# Mutating a minibinder against a Streptomyces DNA/RNA non-specific endonuclease

The target is a DNA/RNA non-specific endonuclease from an unclassified Streptomyces, possibly just one domain of it.

Target sequence: MLAGATPVLVHNCGPVYSEIADGRRGAAYAEVSPQTLDDASAGRIGSEPGKRKPDGFRSGVGDSRGHLIGRQFGGDGRDMRNIIVQGGVQNNGAISAAEDAIAAHVRSSGNTIMMSVTPIYGEARYRATHVRIEAVDDFGWSFDQTIPNF

Starting minibinder: MKEIEEEFNELIKELFKIFKELRKEIRKYPSNSPEYRRLIDKHRKVFEDALSVKRELKKYLKK

A model of the two together, with the target as the first chain:
């Protein structure tokens, strides 16, 4: 535990989350660097997923606890502001692919990004219809996908 | 002449400095406080500005 007097580095901070409003989540934001990805991969940040189900979760229909900010980006799986109902098994692949593309850019470029993940709600009170994943780096790269979540 | 792309990227770098400052301030408040809510809203606006800068650059380069 030599050079790792880590408490003095807490201002580098993990993700920030909008408050839950009427059962709905808002945008979540994360700064992601190669160090962020390394720390998550090594288990230095992140936690075992929590078990608490978000509003609107339905048992037995393929719903899952989706992270707005994934664990690989430092997302907290126990912070309910970061957890939505992720519906449709086929949509999980598209969300994972977007996250993988962002992570691949961070590793290949060495650049730091700011990312935002925003649930978009329609008429259903607690179930987002889409998840918008956006990112920019501090050079010329950006990312923007709106992915169905039904 | 300095390329317009470099000017846009410098603006983005300034916005990243603002992100870091906002994160420091956000951490000072409980997550259910009015101050936290206002700072998150500012963070969102700065992020939207960064996306807007990137979108404008893309339009310019595709002319």
């Amino acid at each position: 535990m030599l050079a790792g007097a880590t408490p003095v580095l807490v201002h580098n901070c993990g993700p920030v989350y909008s408050e839950i409003a009427d059962g709905r989540r808002g945008a979540a934001y994360a700064e992601v660097s190669p160090q962020t990805l390394d720390d998550a991969s090594a288990g230095r940040i992140g936690s075992e997923p929590g078990k608490r189900k978000p509003d609107g979760f339905r048992s037995g229909v393929g719903d899952s606890r989706g992270h707005l900010i994934g664990r690989q980006f430092g997302g907290d799986g126990r912070d309910m502001r970061n957890i939505i109902v992720q519906g449709g098994v086929q949509n999980n692949g598209a969300i994972s692919a977007a996250e993988d593309a962002i992570a691949a850019h961070v590793r290949s470029s060495g650049n730091t990004i700011m990312m935002s993940v925003t649930p978009i709600y329609g008429e259903a009170r607690y179930r987002a219809t889409h998840v918008r994943i956006e990112a920019v780096d501090d050079f010329g790269w950006s990312f923007d996908q709106t992915i169905p979540n039904f | 002449m300095k390329e317009i792309e470099e000017e846009f990227n410098e603006l983005i770098k300034e916005l990243f400095k603002i992100f870091k400052e906002l994160r420091k301030e956000i951490r000072k408040y409980p997550s259910n406080s009015p101050e936290y809510r206002r700072l998150i809203d500012k963070h969102r606006k700065v992020f939207e500005d960064a996306l807007s800068v990137k979108r404008e650059l893309k339009k310019y380069l595709k002319k």

All structures and outcomes here are computer predictions, and none has been checked by experiment.

## The target loop around V16

The first candidate, R27→H + I40→M, ranks better than the starting design. On binder helix 1, H27 keeps the arginine's hydrogen bond to the backbone of target G14 and its contact with C13, and also reaches V16. On helix 2, I40 touches only target V16, whereas the longer, flexible methionine extends to Y17, S18 and Y29 as well. Fuller coverage of this surface is a plausible reason for the gain, though either mutation could be responsible. Both go into the template, the best design so far, on which each new candidate is built and judged.

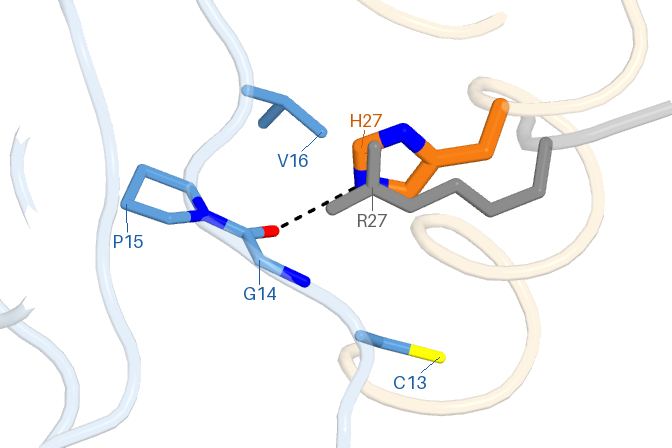
R27→H beside target C13, G14, P15 and V16, with the old side chain gray, the new one orange and target residues blue. These views use one predicted model apiece and draw its polar contacts as dashes; the text counts only contacts that most of the models share.

Y36→W + M40→L ranks far worse. In the template, binder Y36 hydrogen bonds to target R81 and the backbone of Y17. Tryptophan lies against target Y17, S18 and E19, but it has no hydroxyl and makes neither bond. Leucine at 40 keeps target S18 and Y29 while losing V16 and Y17. Both losses may matter, and the template stays as it is.

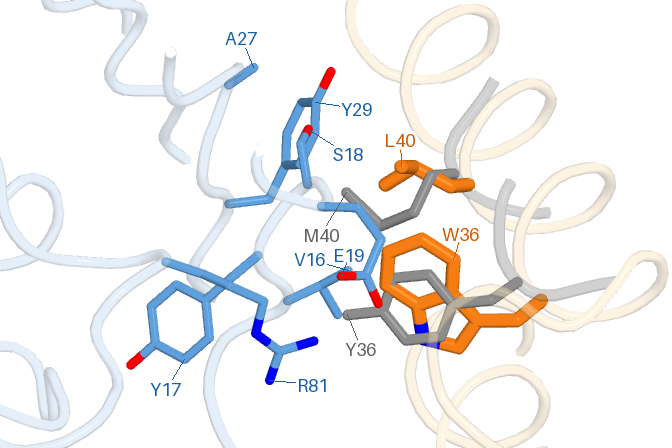
Y36→W and M40→L with target V16, Y17, S18, E19, Y29 and R81.

## Charged target residues D137, E31 and R81

With R44→M + K54→E, the modelled interaction is essentially unchanged, so neither is kept. Binder position 44 only grazes target Y29 with either side chain. K54, on helix 2, forms a salt bridge with target D137 and hydrogen bonds to the backbone of D137, F139 and W141. Glutamate gives all that up and puts a negative charge near D137. That the ranking survives suggests the lysine's impressive polar network is worth little overall.

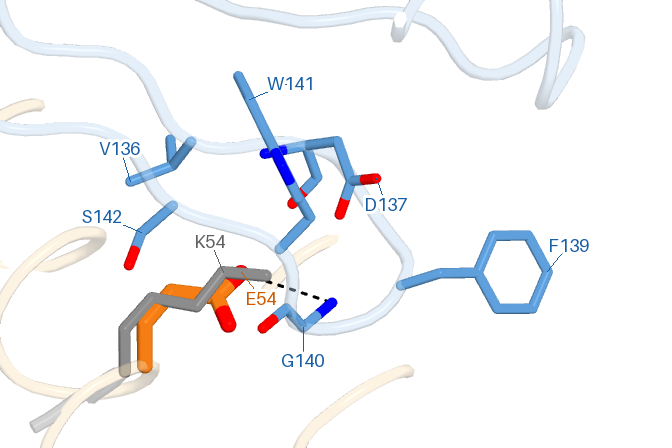
K54→E among target V136, D137, F139, G140 and W141.

K20→Y + R23→M + S31→E is a poorer predicted binder. K20 and R23 on binder helix 1 both form salt bridges with target E31, and neither replacement can: the tyrosine merely rests against it, and the methionine touches target V16 and Y29. The new glutamate in the binder's loop pairs with target R81 but also sits near the like charge of D79. Leaving target E31 without its positive partners is a likely cost, and the candidate is dropped.

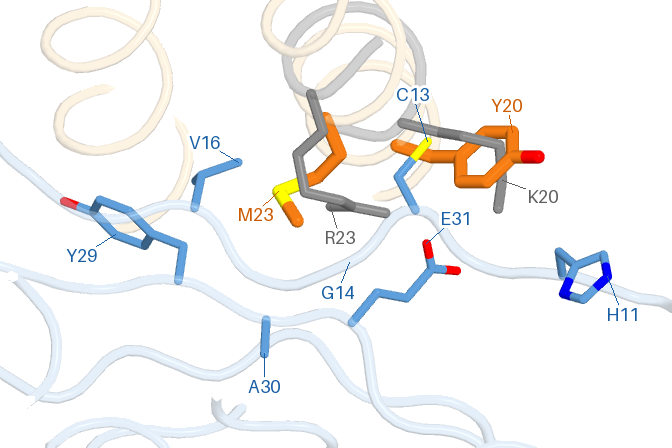
K20→Y and R23→M near target V16, Y29, A30 and E31.

K13→Y + S31→N ranks level with the template and is not adopted. K13 on helix 1 touches target F139, while tyrosine finds no lasting partner. In the binder's loop, asparagine sits against target R81 just as serine does, one neutral polar group standing in for another.

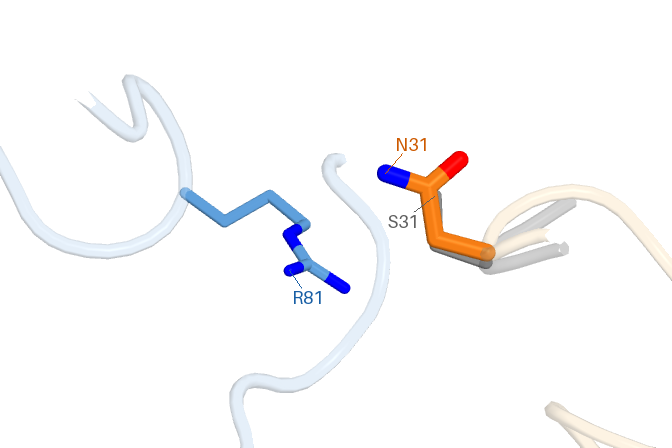
S31→N next to target R81.

The modelled interaction gets stronger with S31→D + K54→A, and both are carried forward. Binder D31 turns a simple contact with target R81 into a salt bridge. Being shorter than the glutamate tried earlier, it may do so while staying clear of target D79. Alanine at 54 abandons the lysine's polar network and sits against target G140. Nearby, binder A50 now touches target V136 and binder R55 pairs with target D144, although R55 also approaches the positive R132 and the K20 salt bridge is lost. The gain cannot be assigned to one mutation, but the lysine again looks dispensable.

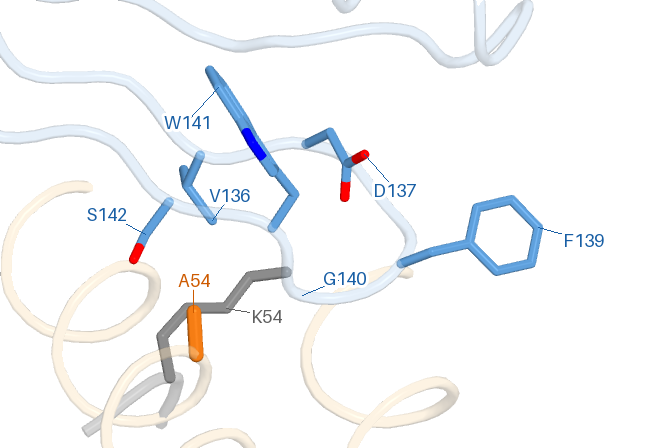
K54→A with target V136, D137, F139, G140 and W141.

## The target's sheet face and its borders

F19→Y + M40→I + A54→I ranks worse and is set aside. Each new binder side chain keeps its predecessor's partners: target M114 for position 19, V16, Y17 and Y29 for position 40, and G140 for position 54, which adds V136. The direct contacts therefore explain little. The losses are elsewhere, including the hydrogen bond from binder Y36 to target R81, so the new shapes may seat the helices less well.

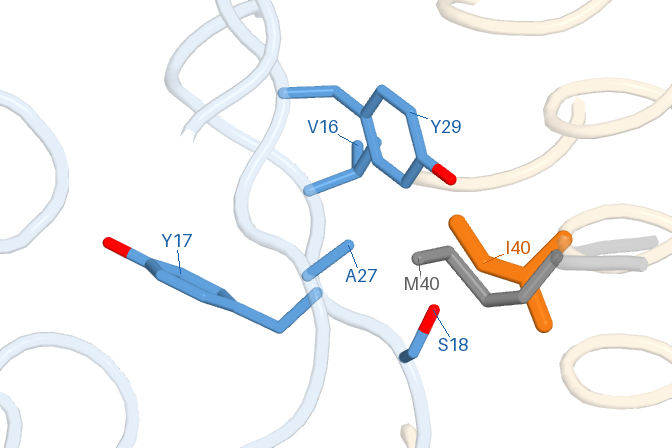
M40→I beside target V16, Y17, S18 and Y29.

F47→L + L57→N gives a weaker modelled interaction and is also dropped. F47, in the middle of helix 2, lays its ring across target Y29, M114, M115, S116 and E134. Leucine is still hydrophobic, but it is smaller and loses M115 and E134. Binder L57 only brushes target F139 and G140, and asparagine makes no lasting contact. The reduced coverage at 47 seems the likelier cause.

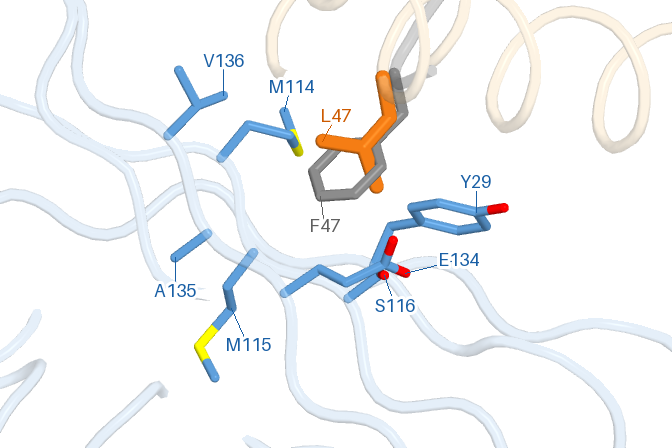
F47→L over target Y29, M114, M115, S116 and E134.

H27→Y + R44→Q makes no real difference to the ranking, so the template stands. Binder Y27 keeps the hydrogen bond to the backbone of target G14, adds one to P15, and trades contact with C13 for H11, N12 and V16. Glutamine at 44 is as distant from target Y29 as the arginine. A wider footprint on this loop evidently need not improve the prediction.

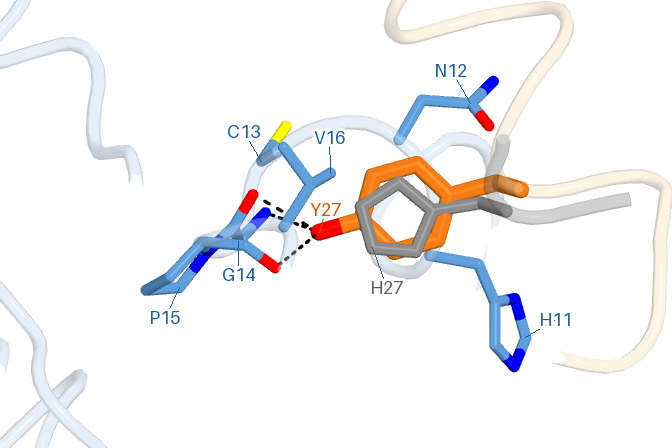
H27→Y along target H11, N12, C13, G14, P15 and V16.

Y36→F + R37→Q + F47→I, all on helix 2, makes a poorer predicted binder. Without its hydroxyl, position 36 loses the hydrogen bonds to target Y17 and R81. Glutamine gives up the salt bridge from binder R37 to target E19, and isoleucine at 47 only skims target M114 and S116. The whole binder shifts, and its F16 loses target V136, D137 and D138. With so much disturbed at once, the blame cannot be divided, and nothing is kept.

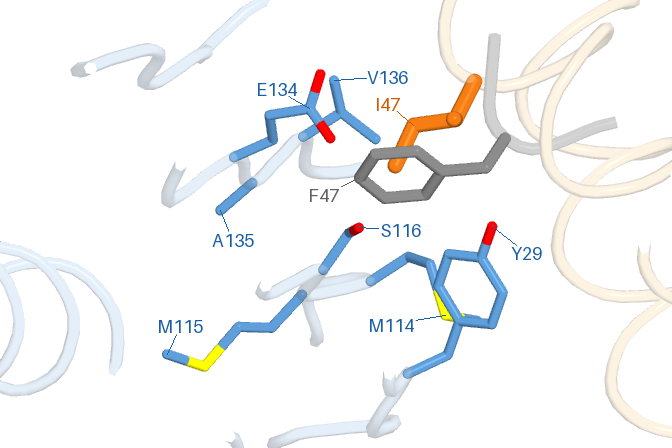
F47→I with target Y29, M114, M115, S116 and E134.

The ranking is also worse for R44→W + L51→F, which is discarded. Even tryptophan at 44 hardly reaches target Y29. Binder L51 touches target E134, and phenylalanine extends that contact to S142 and D144. Meanwhile binder F16 loses target V136, and binder H43 loses target M114. A large ring over this polar patch may cost some of the hydrophobic fit nearby.

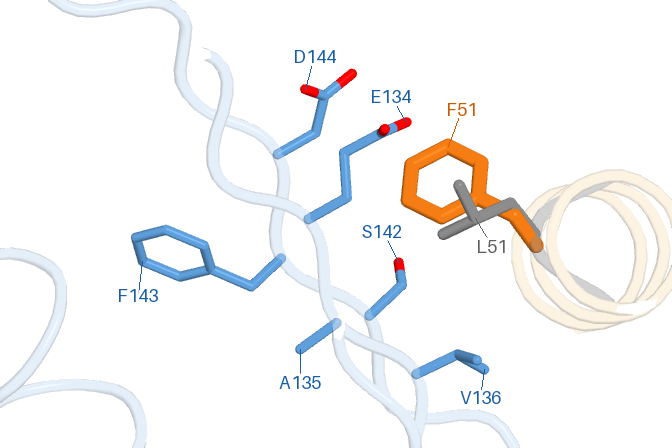
L51→F near target E134, S142 and D144.

## From target V16 and Y29 across to D138

R37→Q + M40→N ranks far worse and leaves the template in place. The salt bridge to target E19 disappears again. Where binder M40 spans target V16, Y17 and Y29, the short, polar asparagine holds only V16, and binder Y36 loses its hydrogen bond to target R81. An amide is probably a poor match for a surface of valine and tyrosine side chains.

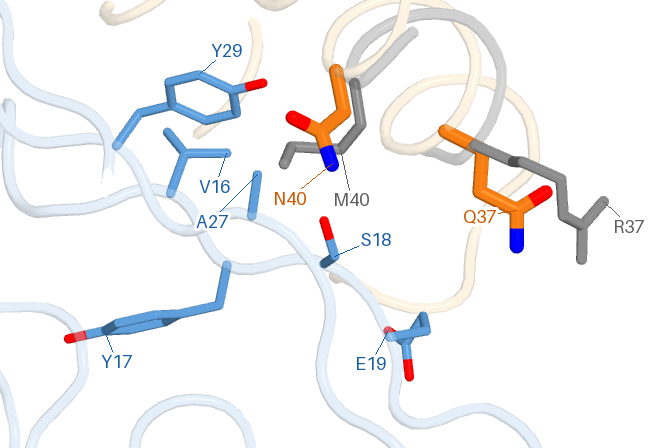
R37→Q and M40→N beside target V16, Y17, E19 and Y29.

I12→Y + F19→Y + I26→F, all on helix 1, is a much poorer predicted binder and is not retained. Binder I12 touches only target D138, whereas tyrosine stretches from V136 to G140 and hydrogen bonds to the backbone of D137 and D138. Positions 19 and 26 keep target M114 and V16, respectively. Binder F16 and A50 do lose target V136, and binder H43 loses target M114, so the added bulk may crowd the interface. Still, the contacts do not clearly account for a drop this large.

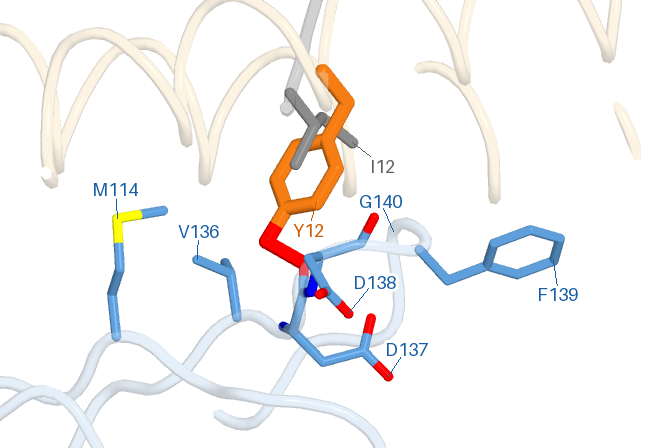
I12→Y against target V136, D137, D138, F139 and G140.

The modelled interaction gets far weaker with M40→N + A50→G, another candidate left behind. Asparagine now only brushes the surface from target V16 to Y29. Glycine removes the methyl group that meets target V136, and it also tends to destabilize helices. Binder R37 is intact this time, so asparagine at 40 is the common factor in both steep drops, although it is never tested alone.

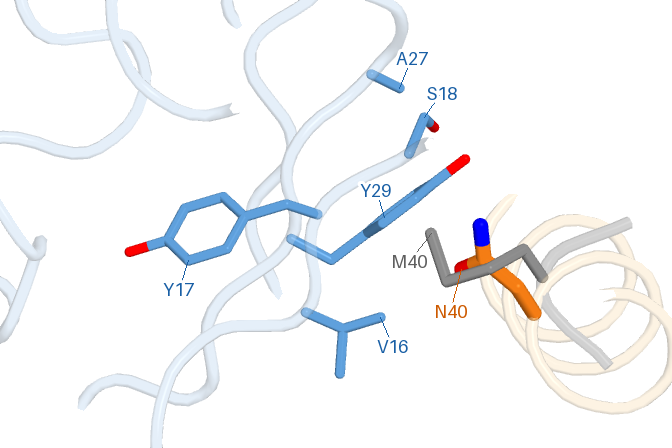
M40→N with target V16, Y17, S18 and Y29.

F19→L + R44→H + L57→Q ranks better, and all three mutations enter the template. Binder H44 hydrogen bonds to target Y29, which arginine, methionine, glutamine and tryptophan at this position only graze. The smaller leucine at 19 keeps target M114, and binder R23 now reaches that methionine too, while binder K20 regains its salt bridge to target E31. Q57 stays as peripheral as the leucine it replaces. The new hydrogen bond is an appealing explanation, but a better fit around M114 could also contribute.

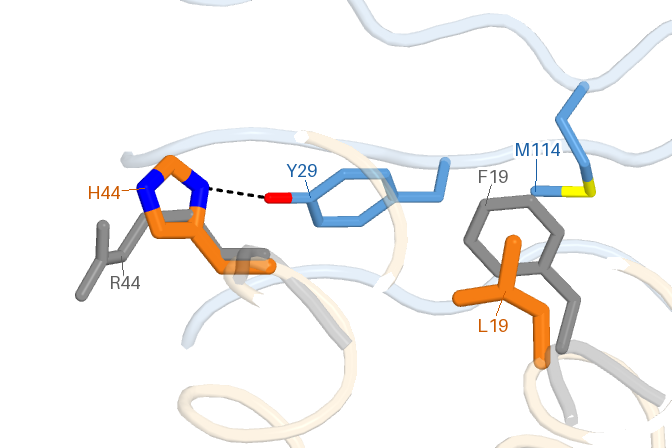
F19→L and R44→H with target Y29 and M114.

## The target strands around M114 and E134

I12→L + F47→L + R55→Q is a poorer predicted binder than the new template and is dropped. Leucine at 12 keeps target D138 and adds F139. Leucine at 47 again loses target M115 and E134. Glutamine at 55 relieves the like-charge approach to target R132 but forfeits the salt bridge to D144. The losses on helix 2 plausibly outweigh any benefit.

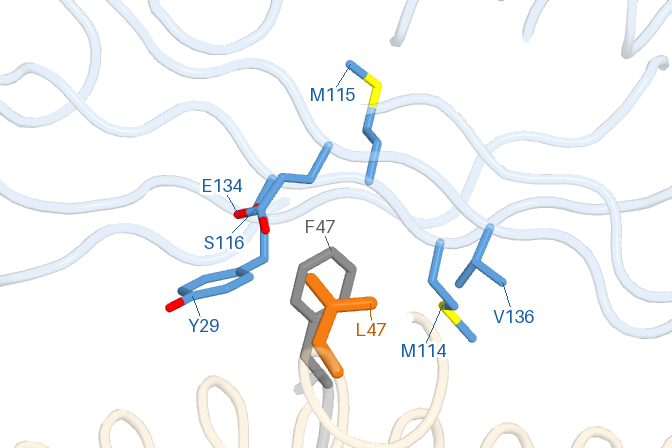
F47→L beside target Y29, M114, M115, S116 and E134.

F47→L + L51→I + K58→Q ranks far worse, so the template holds. Binder L47 shows the same shrunken footprint. Isoleucine at 51 keeps target E134 and V136, and position 58 has little contact with the target before or after. The contacts do not explain why this drop is steeper, though a beta-branched residue, less suited to a helix, may compound the loss of the ring one turn away.

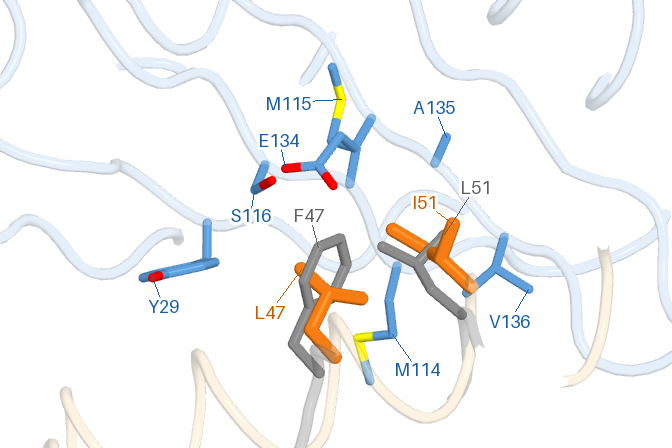
F47→L and L51→I over target Y29, M114, S116, E134 and V136.

K20→A + R37→V + F47→L weakens the modelled interaction and is not kept. The short, uncharged residues at 20 and 37 remove the binder's salt bridges from those positions to target E31 and E19, and binder R55 loses its pairing with target D144. L47 now touches only target Y29 and M114. Every candidate that replaces F47 ranks worse, though always alongside other mutations.

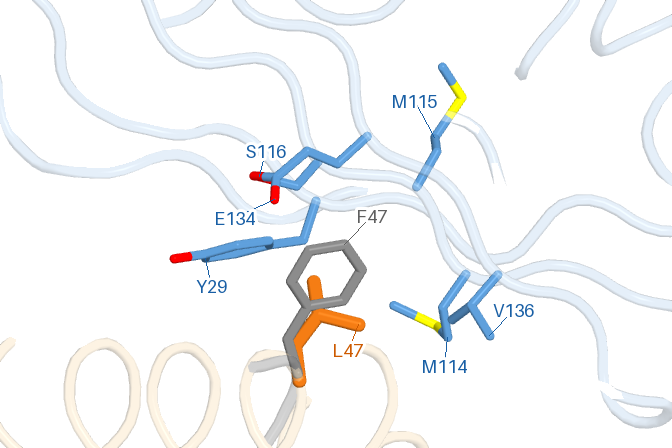
F47→L with target Y29, M114, M115, S116 and E134.

## The interface as a whole

The best design overall is the template completed by F19→L + R44→H + L57→Q, which also carries R27→H + S31→D + I40→M + K54→A. It ranks far better than the starting design, and its interface is predicted with confidence.

Final sequence: MKEIEEEFNELIKELFKILKELRKEIHKYPDNSPEYRRLMDKHHKVFEDALSVAREQKKYLKK

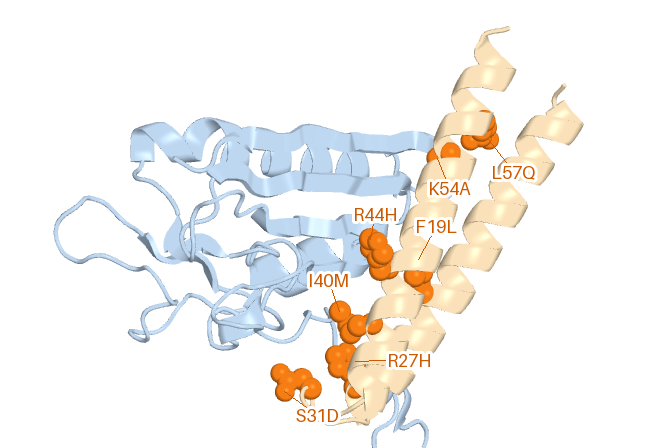
The final complex, with the target pale blue, the binder pale orange and side chains that differ from the start shown as orange spheres.

The predictions favor a hydrophobic center on the target's sheet. Binder F47 spans target Y29, M114, M115, S116 and E134, while binder F16, never mutated here, covers target T112 to M114 and V136 to D138. Leucines suit positions 19 and 51 beside them. Position 40 appears to need a long, flexible, nonpolar side chain, with methionine joining the target's V16 loop to Y29.

Around that center, the predictions favor well-placed polar groups. Binder Y36 hydrogen bonds to target Y17 and R81, binder H44 to target Y29, and histidine or tyrosine at 27 to the backbone of target G14. The preferred charges are complementary: binder D31 for target R81, binder K20 and R23 for target E31, binder R37 for target E19, and binder R55 for target D144. Alanine is enough at 54.

As far as these combined mutations can show, the things to avoid are an aliphatic residue at 47, a short polar or branched one at 40, loss of the hydroxyl at 36, removal of those salt bridges, and extra aromatic bulk at 12, 19, 26 or 51, even where it adds contacts.